Binder Replacements Against the YceD Protein of Methylococcales, Trial by Trial

The target is the large ribosomal RNA subunit accumulation protein YceD from Methylococcales, possibly one domain of it.

Target sequence: MVMLDRIPEYVNPLSLADKRREFKGEFSLLSMQRLAGMLANCEGRVRFHLFFSKQGKLATITGEIEAEVYLECQNCLEPMLHDVRKTVQLGIINSIEEMDKLGDHLEPFVQSEDKIAFREIVEDEIILSIPDVPKHTEVCLEQILGKTENELEKGVQKESPFSILKDLKKTGV

Starting binder, a minibinder of 74 residues: QLRLLRFFEEQLRILEEELEEMERREPGDPEAARLMRRIRALREEVERESGPGFKRKQARKRLIIIRAIAEEIQ

The predicted pose of the binder on its target:
């Protein structure tokens, strides 16, 4: 049996930091609607272990977030597994203008209201961890096979890099 | 970039719809007009950053601004 904390729906991060609260739990990917819209499918769970505390007088959120998410590869359009392992290091500030209060190791978390959805704290960190252009770490086999077959059918004649430069000049840039 | 760009575009679209509803309930609300101007400015920034050189640090700041606007609409 996995021992998980009861996760409040809404929290006051500054108050949690004063109380030095710790939360270990999980959410379904389906419950994270903004993140789910970025995924190839929404099956699975997000696990987190977050500490609300202080570094000196600065309130912080630290810990780890883990998830296995499926993204659409931008080369072949097939699902690819992306393993999220995010170390969370956030400093709680009142506005983005207070970023100077944060050291180099802390990212800003702005709390302008008394209550924040706990799920959104976790969701935001995952959203920010999604690769800009998801691609398989290996060259997609379908793209390689298609390109190689075309080159072989043309008798292995390939354009030189010099020809590419000529084409760019002709298009008038 | 494409993933985060589409994400930001969708979030801005949602905020615009919420402001349009606010305008229907109270036409001529200066707060709705102010928030719409902020959304338009942010949309222009998002479009400018669709090219190479997009930085992850800008993505976090943008998410913070979107959240701030959403909180003000409520």
């Amino acid at each position: 049996m996995v021992m998980l904390d009861r996760i409040p729906e809404y929290v006051n991060p500054l108050s949690l930091a004063d109380k030095r609260r710790e939360f270990k739990g999980e959410f379904s990917l389906l419950s994270m609607q903004r993140l789910a819209g970025m995924l190839a499918n929404c099956e699975g769970r997000v696990r987190f272990h977050l500490f609300f505390s202080k570094q000196g007088k600065l309130a912080t959120i630290t810990g780890e977030i883990e998830a296995e998410v499926y993204l659409e590869c931008q080369n072949c359009l097939e699902p690819m597994l992306h393993d999220v392992r995010k170390t969370v290091q956030l400093g709680i500030i009142n506005s983005i203008e207070e970023m100077d209060k944060l050291g180099d190791h802390l990212e800003p978390f702005v709390q302008s209201e008394d209550k924040i959805a706990f799920r959104e704290i976790v969701e935001d960190e995952i959203i920010l961890s999604i690769p800009d252009v998801p691609k398989h770490t290996e060259v997609c086999l379908e793209q390689i096979l298609g390109k190689t077959e075309n080159e072989l059918e043309k008798g292995v004649q390939k354009e030189s890099p010099f020809s590419i430069l000529k084409d760019l000049k002709k298009t008038g840039v | 970039q494409l993933r985060l760009l589409r994400f930001f575009e969708e979030q801005l679209r949602i905020l615009e719809e919420e402001l349009e509803e606010m305008e229907r309930r109270e036409p001529g609300d200066p707060e709705a007009a102010r928030l719409m101007r902020r959304i338009r400015a942010l949309r222009e920034e998002v479009e400018r950053e669709s090219g190479p050189g997009f930085k992850r640090k800008q993505a976090r700041k943008r998410l913070i601004i979107i959240r701030a606007i959403a909180e003000e609409i409520q």

Every structure here, and every gain, loss or tie, is a computational estimate and not a measurement.

Trial 1. What happens when the binder's third helix swaps a charge for grease and a small greasy residue for a ring, with R56I and L63F? In the starting design, R56 hydrogen-bonds to the backbone of target L128 and I130 and forms a salt bridge with target D132, while L63 packs against target D124 and L128.

Result: the pair is strongly disfavored by the calculation, and the start remains the current lead. I56 keeps only packing on L128; F63 holds its old contacts and adds I127. The likely reason is that isoleucine cannot replace arginine's polar and charged contacts, though the trial doesn't separate the two replacements.

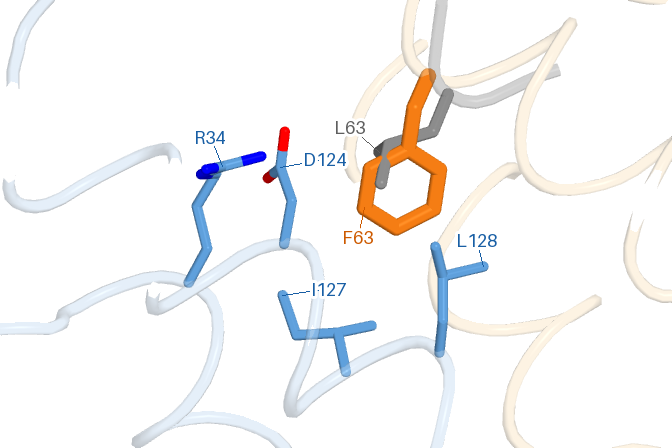
L63F on the binder, with the old side chain gray, the new one orange and target residues R34, D124, I127 and L128 blue. Here and below, any dashes link polar atoms that lie close in one sampled model; the discussion ignores those that don't recur across predictions.

Trial 2. Can the same arginine become a smaller polar ring, and a glutamate near the helix's end become greasy, with R56H and E71I? R56 makes the contacts just described. E71 hydrogen-bonds to target S112 and packs on target E113, whose like charge sits close by.

Result: the design ranks level with the current lead, which stays in place. H56 still hydrogen-bonds to the backbone of L128 and packs there, but loses I130 and D132. I71 packs on E113 without the bond to S112. Perhaps removing the glutamate's like charge offsets that lost bond.

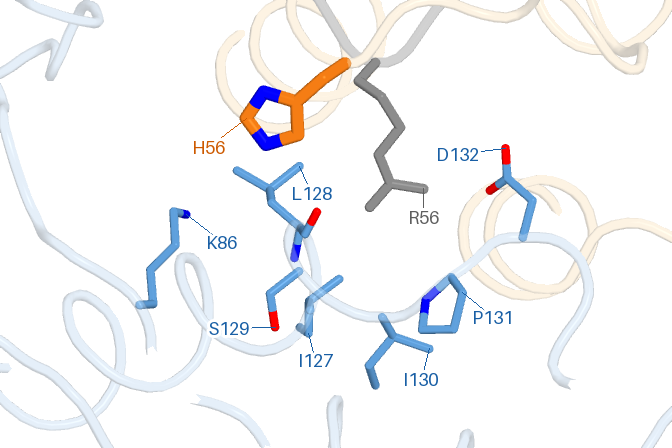
R56H on the binder, with target residues K86 and I127 to D132.

Trial 3. Does the middle of the third helix need its charge? R60L tests this, alongside L2T in the loop at the binder's start. R60 forms salt bridges with target E107 and E125 and packs on E107, P108 and L128, despite target K86 nearby. L2 makes only marginal contact with target Q74 and D132.

Result: this version is expected to be a much weaker binder, and neither replacement is kept. The model no longer places either residue reliably against the target. Leucine has no charge to offer two glutamates, which probably matters more than the change at the marginal L2.

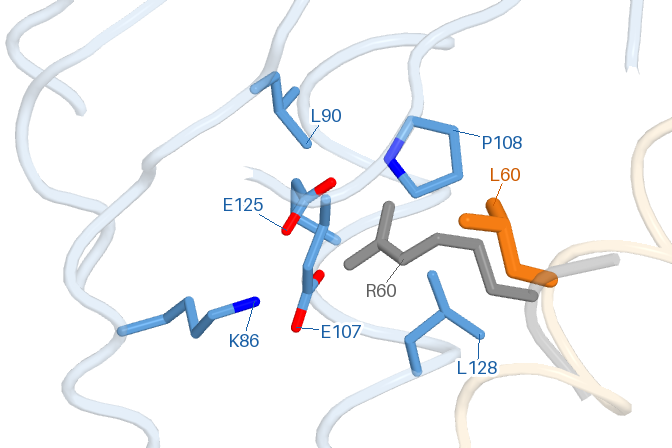
R60L on the binder, with target residues K86, L90, E107, P108, E125 and L128.

Trial 4. What if the binder's first residues become simpler and greasier, with Q1A and R3L? Q1, in the opening loop, packs on target D132 and pairs with it backbone to backbone. R3, at the start of the first helix, packs on target M38 and P134.

Result: the new version outperforms its parent in silico, so both replacements are carried forward in a new current lead. A1 now only grazes D132, but L3 packs on D132 and P134, and the neighboring L4 gains packing and a backbone hydrogen bond to D132. Leucine's nonpolar side chain plausibly suits P134; the separate effect of Q1A is unknown.

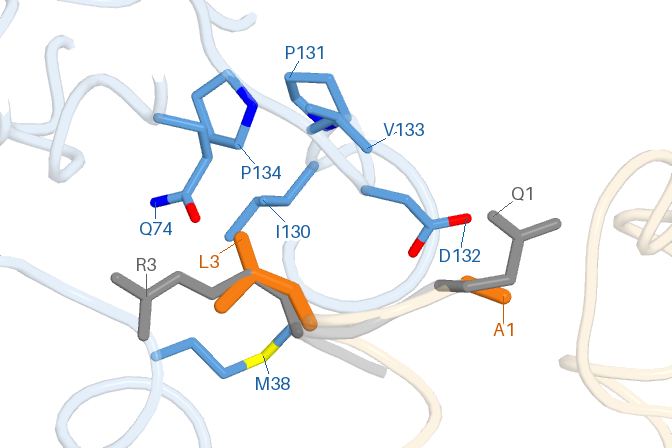
R3L and Q1A on the binder, with target residues M38, Q74 and I130 to P134.

Trial 5. Can position 60 take a proline, and position 11 a large ring? The replacements are Q11F and R60P. Q11, on the first helix, packs on target R34; R60 still holds its salt bridges with target E107 and E125.

Result: by the model, the design is far less likely to bind, and the current lead stands. Neither new residue is placed with confidence. Proline tends to break helices and carries no charge, so it is the likelier culprit, but Q11F isn't cleared.

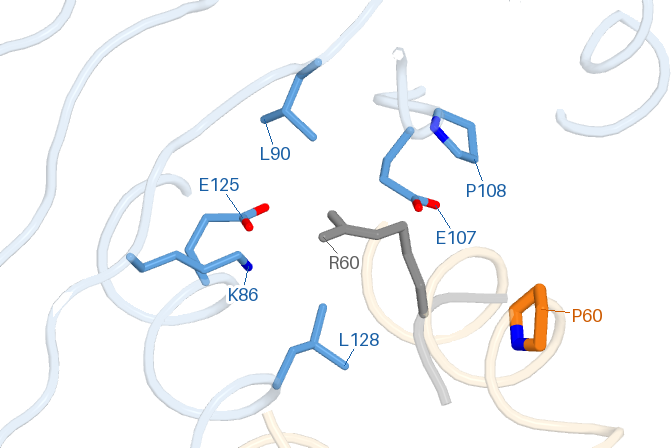
R60P, laid onto the earlier design's pose, with target residues K86, L90, E107, P108, E125 and L128.

Trial 6. Would a larger ring at the start of the first helix find more to touch, with L4F beside L2G? L4 packs on target D132 and gives it a backbone hydrogen bond; L2 only brushes D132.

Result: the pair ranks higher than the current lead, and both replacements are carried forward. F4 keeps both D132 contacts and adds packing on target M38, I127 and L128. G2 touches D132 and V133 lightly, while L3 gains a backbone hydrogen bond to D132. The big nonpolar ring probably suits this greasy patch, though glycine's share can't be isolated.

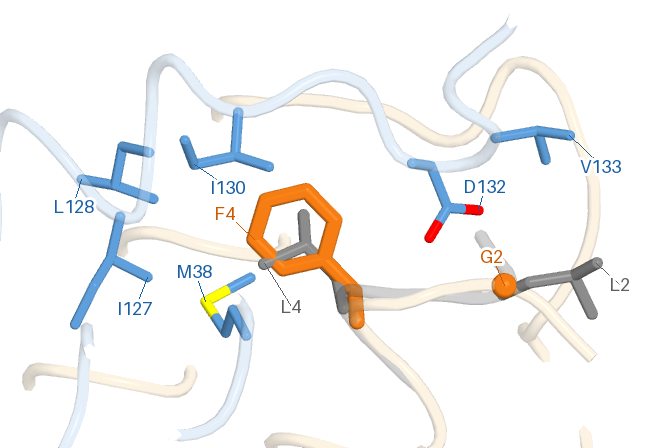
L4F and L2G on the binder, with target residues M38, I127, L128, I130, D132 and V133.

Trial 7. Does one carbon of side-chain length matter at position 71? E71D shortens the acid that bonds to target S112 and packs on target E113, while E20R reverses a charge on the first helix, where E20 has no steady target contact.

Result: no real difference is predicted, and the current lead is unchanged. D71 still packs on E113 but loses S112, and R20 stays clear of the target. Nearby, R67 trades its salt bridge with target E120 for a hydrogen bond to the backbone of V110. These exchanges may roughly cancel.

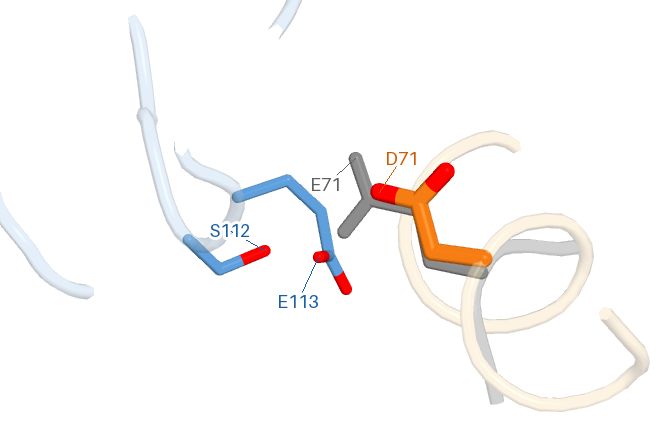
E71D on the binder, with target residues S112 and E113.

Trial 8. How much do residues at or beyond the edge of the interface count? R38D reverses a charge on the second helix, away from the target, and K61R exchanges one positive residue for another on the third, where K61 just reaches target I96.

Result: the calculation neither favors nor disfavors the pair, so neither is adopted. D38 remains without steady contact, and R61 loses the slight touch on I96. With so little contact at stake, a small effect is unsurprising.

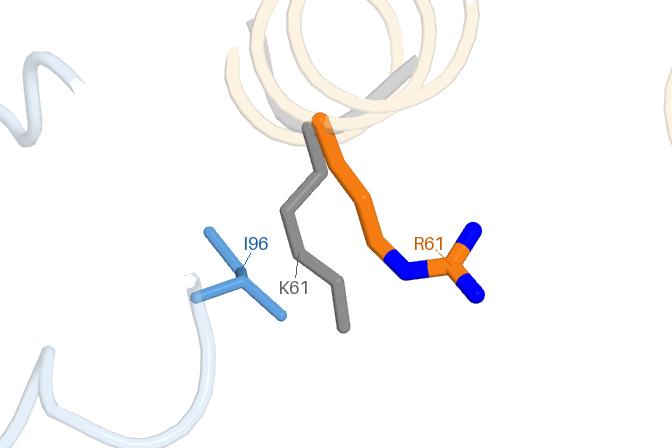
K61R on the binder, with target residue I96.

Trial 9. What if E71D is paired instead with A41R, a long charged residue on the second helix? A41 has no steady target contact, and E71 again bonds to target S112 and packs on target E113.

Result: the design performs on par with the current lead in silico and doesn't displace it. R41 makes no steady contact either. D71 this time keeps both the bond to S112 and the packing on E113, which fits an acid replacing an acid.

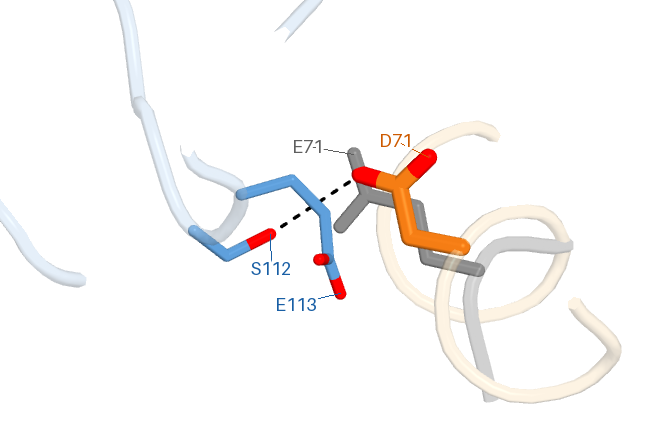
E71D on the binder, with target residues S112 and E113.

Trial 10. Can a small polar residue stand in for R60 if its neighbor grows, with R60S and A59L? R60 holds target E107 and E125 by salt bridges; A59 lightly touches target L128.

Result: the variant is expected to be a weaker binder, and the current lead holds. S60 only skims E107 and L128, and L59 gains nothing over alanine. Serine is short and uncharged, so losing the salt bridges is the likely cost.

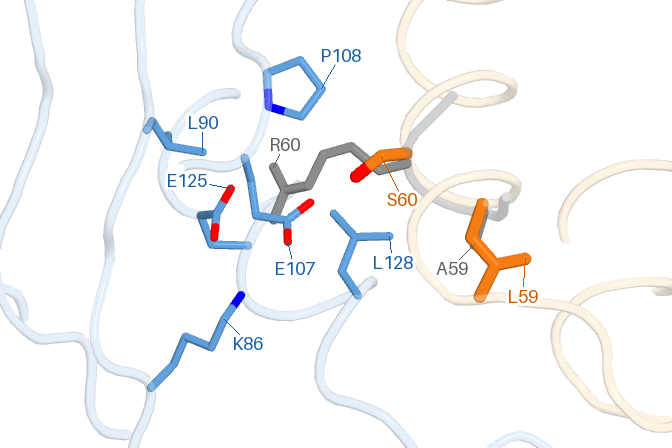
R60S and A59L on the binder, with target residues K86, L90, E107, P108, E125 and L128.

Trial 11. Is more ring, or a more polar ring, useful at two buried contacts? F7Y adds a hydroxyl on the first helix, where F7 packs on target R34, M38 and I127. I64F enlarges a third-helix residue that packs on target I96, P108 and V110.

Result: the pair underperforms in silico and is dropped. Y7 keeps all its packing and even gains a hydrogen bond to R34. F64 gains F109 but loses I96. The contacts don't clearly explain the drop; the bulkier F64 may fit less well.

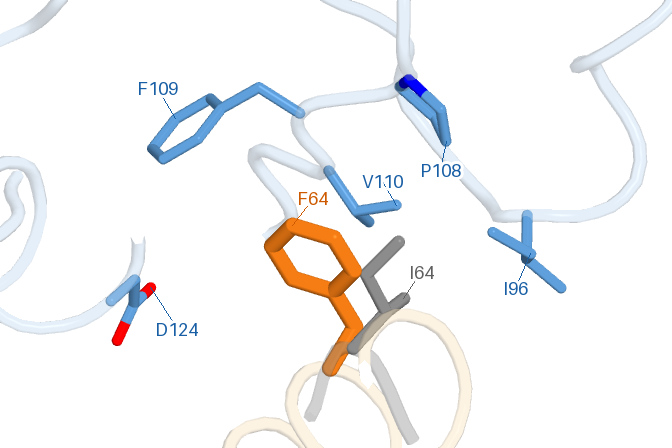
I64F on the binder, with target residues I96, P108, F109, V110 and D124.

Trial 12. Would a ring at position 3 do better than leucine? L3F is tried with E71Y. L3 packs on target P134 and has backbone hydrogen bonds with D132; E71 bonds to target S112 and packs on E113.

Result: the two designs come out about equal, and the current lead is retained. F3 packs on target M38, I130 and D132 and keeps the backbone bonds, but F4 loses M38. Y71 keeps only E113. The two neighboring rings may be sharing one greasy patch, so little is added.

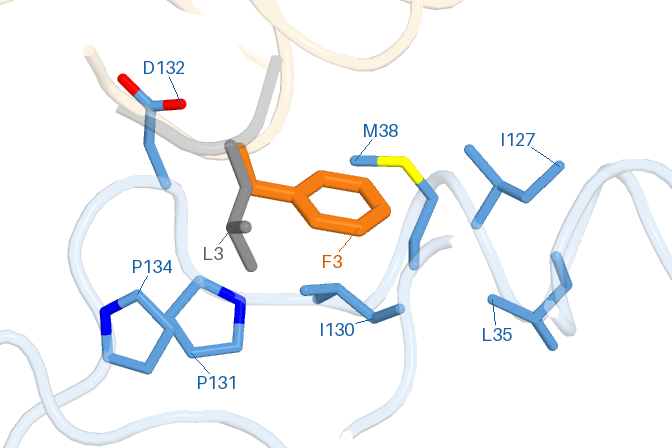
L3F on the binder, with target residues L35, M38, I127, I130, P131, D132 and P134.

Trial 13. What does the ring at position 7 contribute? F7N replaces it with a small polar side chain, and F54L alters a loop residue without steady target contact. F7 packs on target R34, M38 and I127.

Result: the model ranks this variant lower, and neither replacement is kept. N7 hydrogen-bonds to the backbone of R34 but packs only on M38; L54 just reaches D132. F4 also loses I127. Asparagine is probably too polar and small to replace the ring's packing.

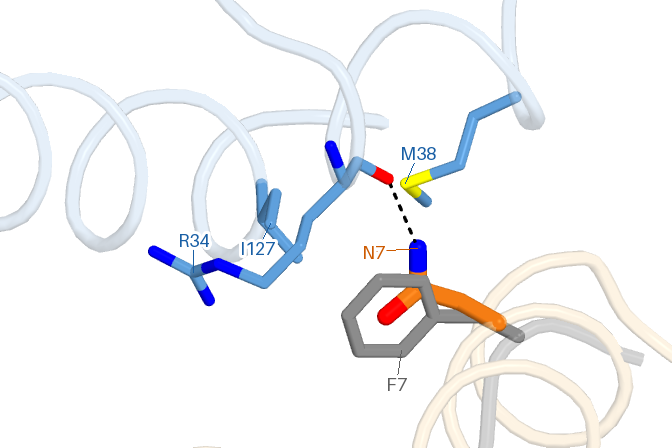
F7N on the binder, with target residues R34, M38 and I127.

Trial 14. Can an unbranched greasy chain replace the ring at 7, and histidine replace the arginine at 60? The replacements are F7M and R60H. F7 has its three packing partners, R34, M38 and I127; R60 has its salt bridges with target E107 and E125.

Result: the pair is heavily disfavored by the calculation, leaving the current lead in place. M7 keeps M38 and I127 but not R34. H60 keeps its packing and hydrogen-bonds to the backbone of P108, yet has no salt bridge. Histidine's weaker positive character is a plausible cause, with F7M possibly adding to it.

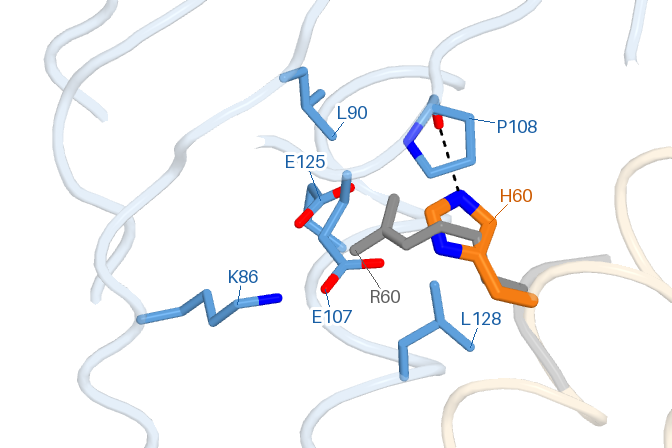
R60H on the binder, with target residues K86, L90, E107, P108, E125 and L128.

Trial 15. What if the charge at position 60 is reversed, with R60E, while G2N adds a polar side chain in the opening loop? R60 faces target E107 and E125; G2 lightly touches target D132 and V133.

Result: the variant falls far below the current lead in the predicted ranking and is set aside. E60 still packs on E107, P108 and L128, but now brings like charge close to E107. N2 touches only D132, and L3 and F4 lose backbone bonds to it. Repulsion between acids is the likeliest reason.

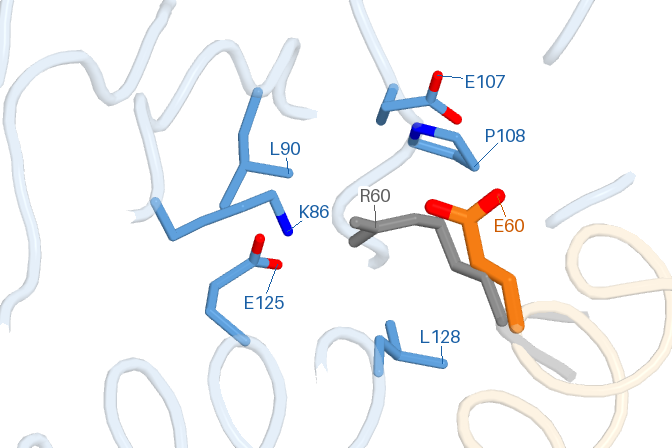
R60E on the binder, with target residues K86, L90, E107, P108, E125 and L128.

Trial 16. Do the two arginines of the third helix matter when both lose their charge, with R60A and R67I? R60 bridges target E107 and E125; R67 bridges target E120 and D124, with R34 close by.

Result: the design is much less likely to bind, by the model, and the current lead survives. Neither A60 nor I67 is placed confidently. Both replacements remove a positive charge facing acids, which probably explains the fall, but their shares can't be divided.

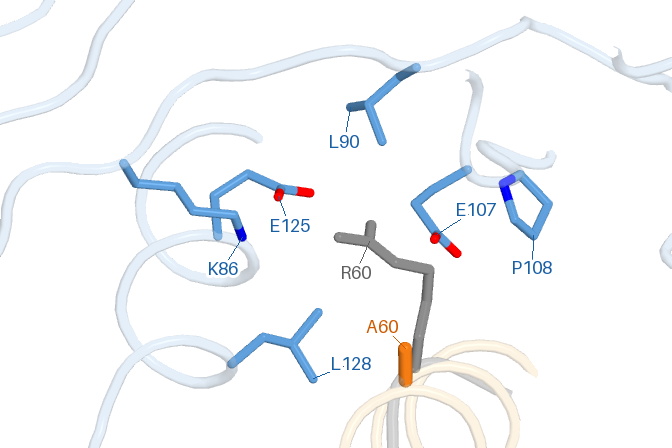
R60A, laid onto the earlier design's pose, with target residues K86, L90, E107, P108, E125 and L128.

The overall best is the design from trial 6, which carries Q1A, L2G, R3L and L4F and is predicted to be better than the start.

Final binder: AGLFLRFFEEQLRILEEELEEMERREPGDPEAARLMRRIRALREEVERESGPGFKRKQARKRLIIIRAIAEEIQ

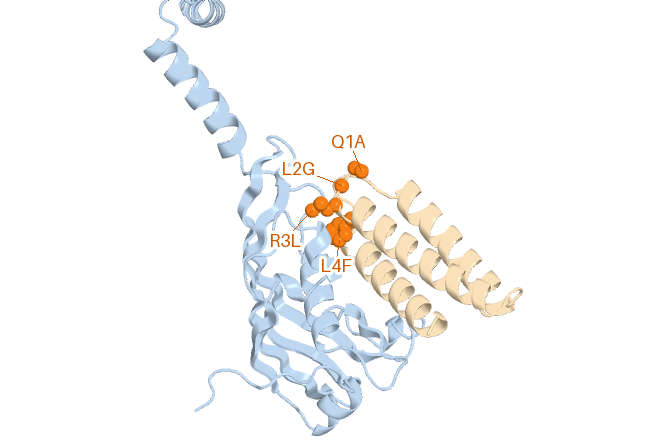
The whole final complex, with the target pale blue, the binder pale orange and the side chains that differ from the start as orange spheres.

What does this target want from a binder? The predictions favor a positive, long side chain at position 60, between target E107 and E125. Leucine, proline, serine, histidine, glutamate and alanine all rank lower there, and although each came with a second replacement, the pattern is consistent. Packing alone does not rescue it. R67, facing E120 and D124, looks like a similar case, but rests on one shared trial.

At the start of the first helix, the predictions favor nonpolar side chains: leucine at 3, with phenylalanine about as good, and phenylalanine at 4, against M38, I127 and L128. Position 7 seems to want its phenylalanine; tyrosine, asparagine and methionine all came in losing pairs. On the third helix, I64 and L63 are best left alone, though their larger replacements were never tested singly. At 56, a side chain that can hydrogen-bond to the backbone of L128 seems safer than a greasy one.

Position 71 is forgiving: aspartate, isoleucine and tyrosine all gave ties. So did the changes tried at 20, 38, 41 and 61, which have little or no contact with the target. The clearest things to avoid are a lost or reversed charge at 60 and a proline within that helix.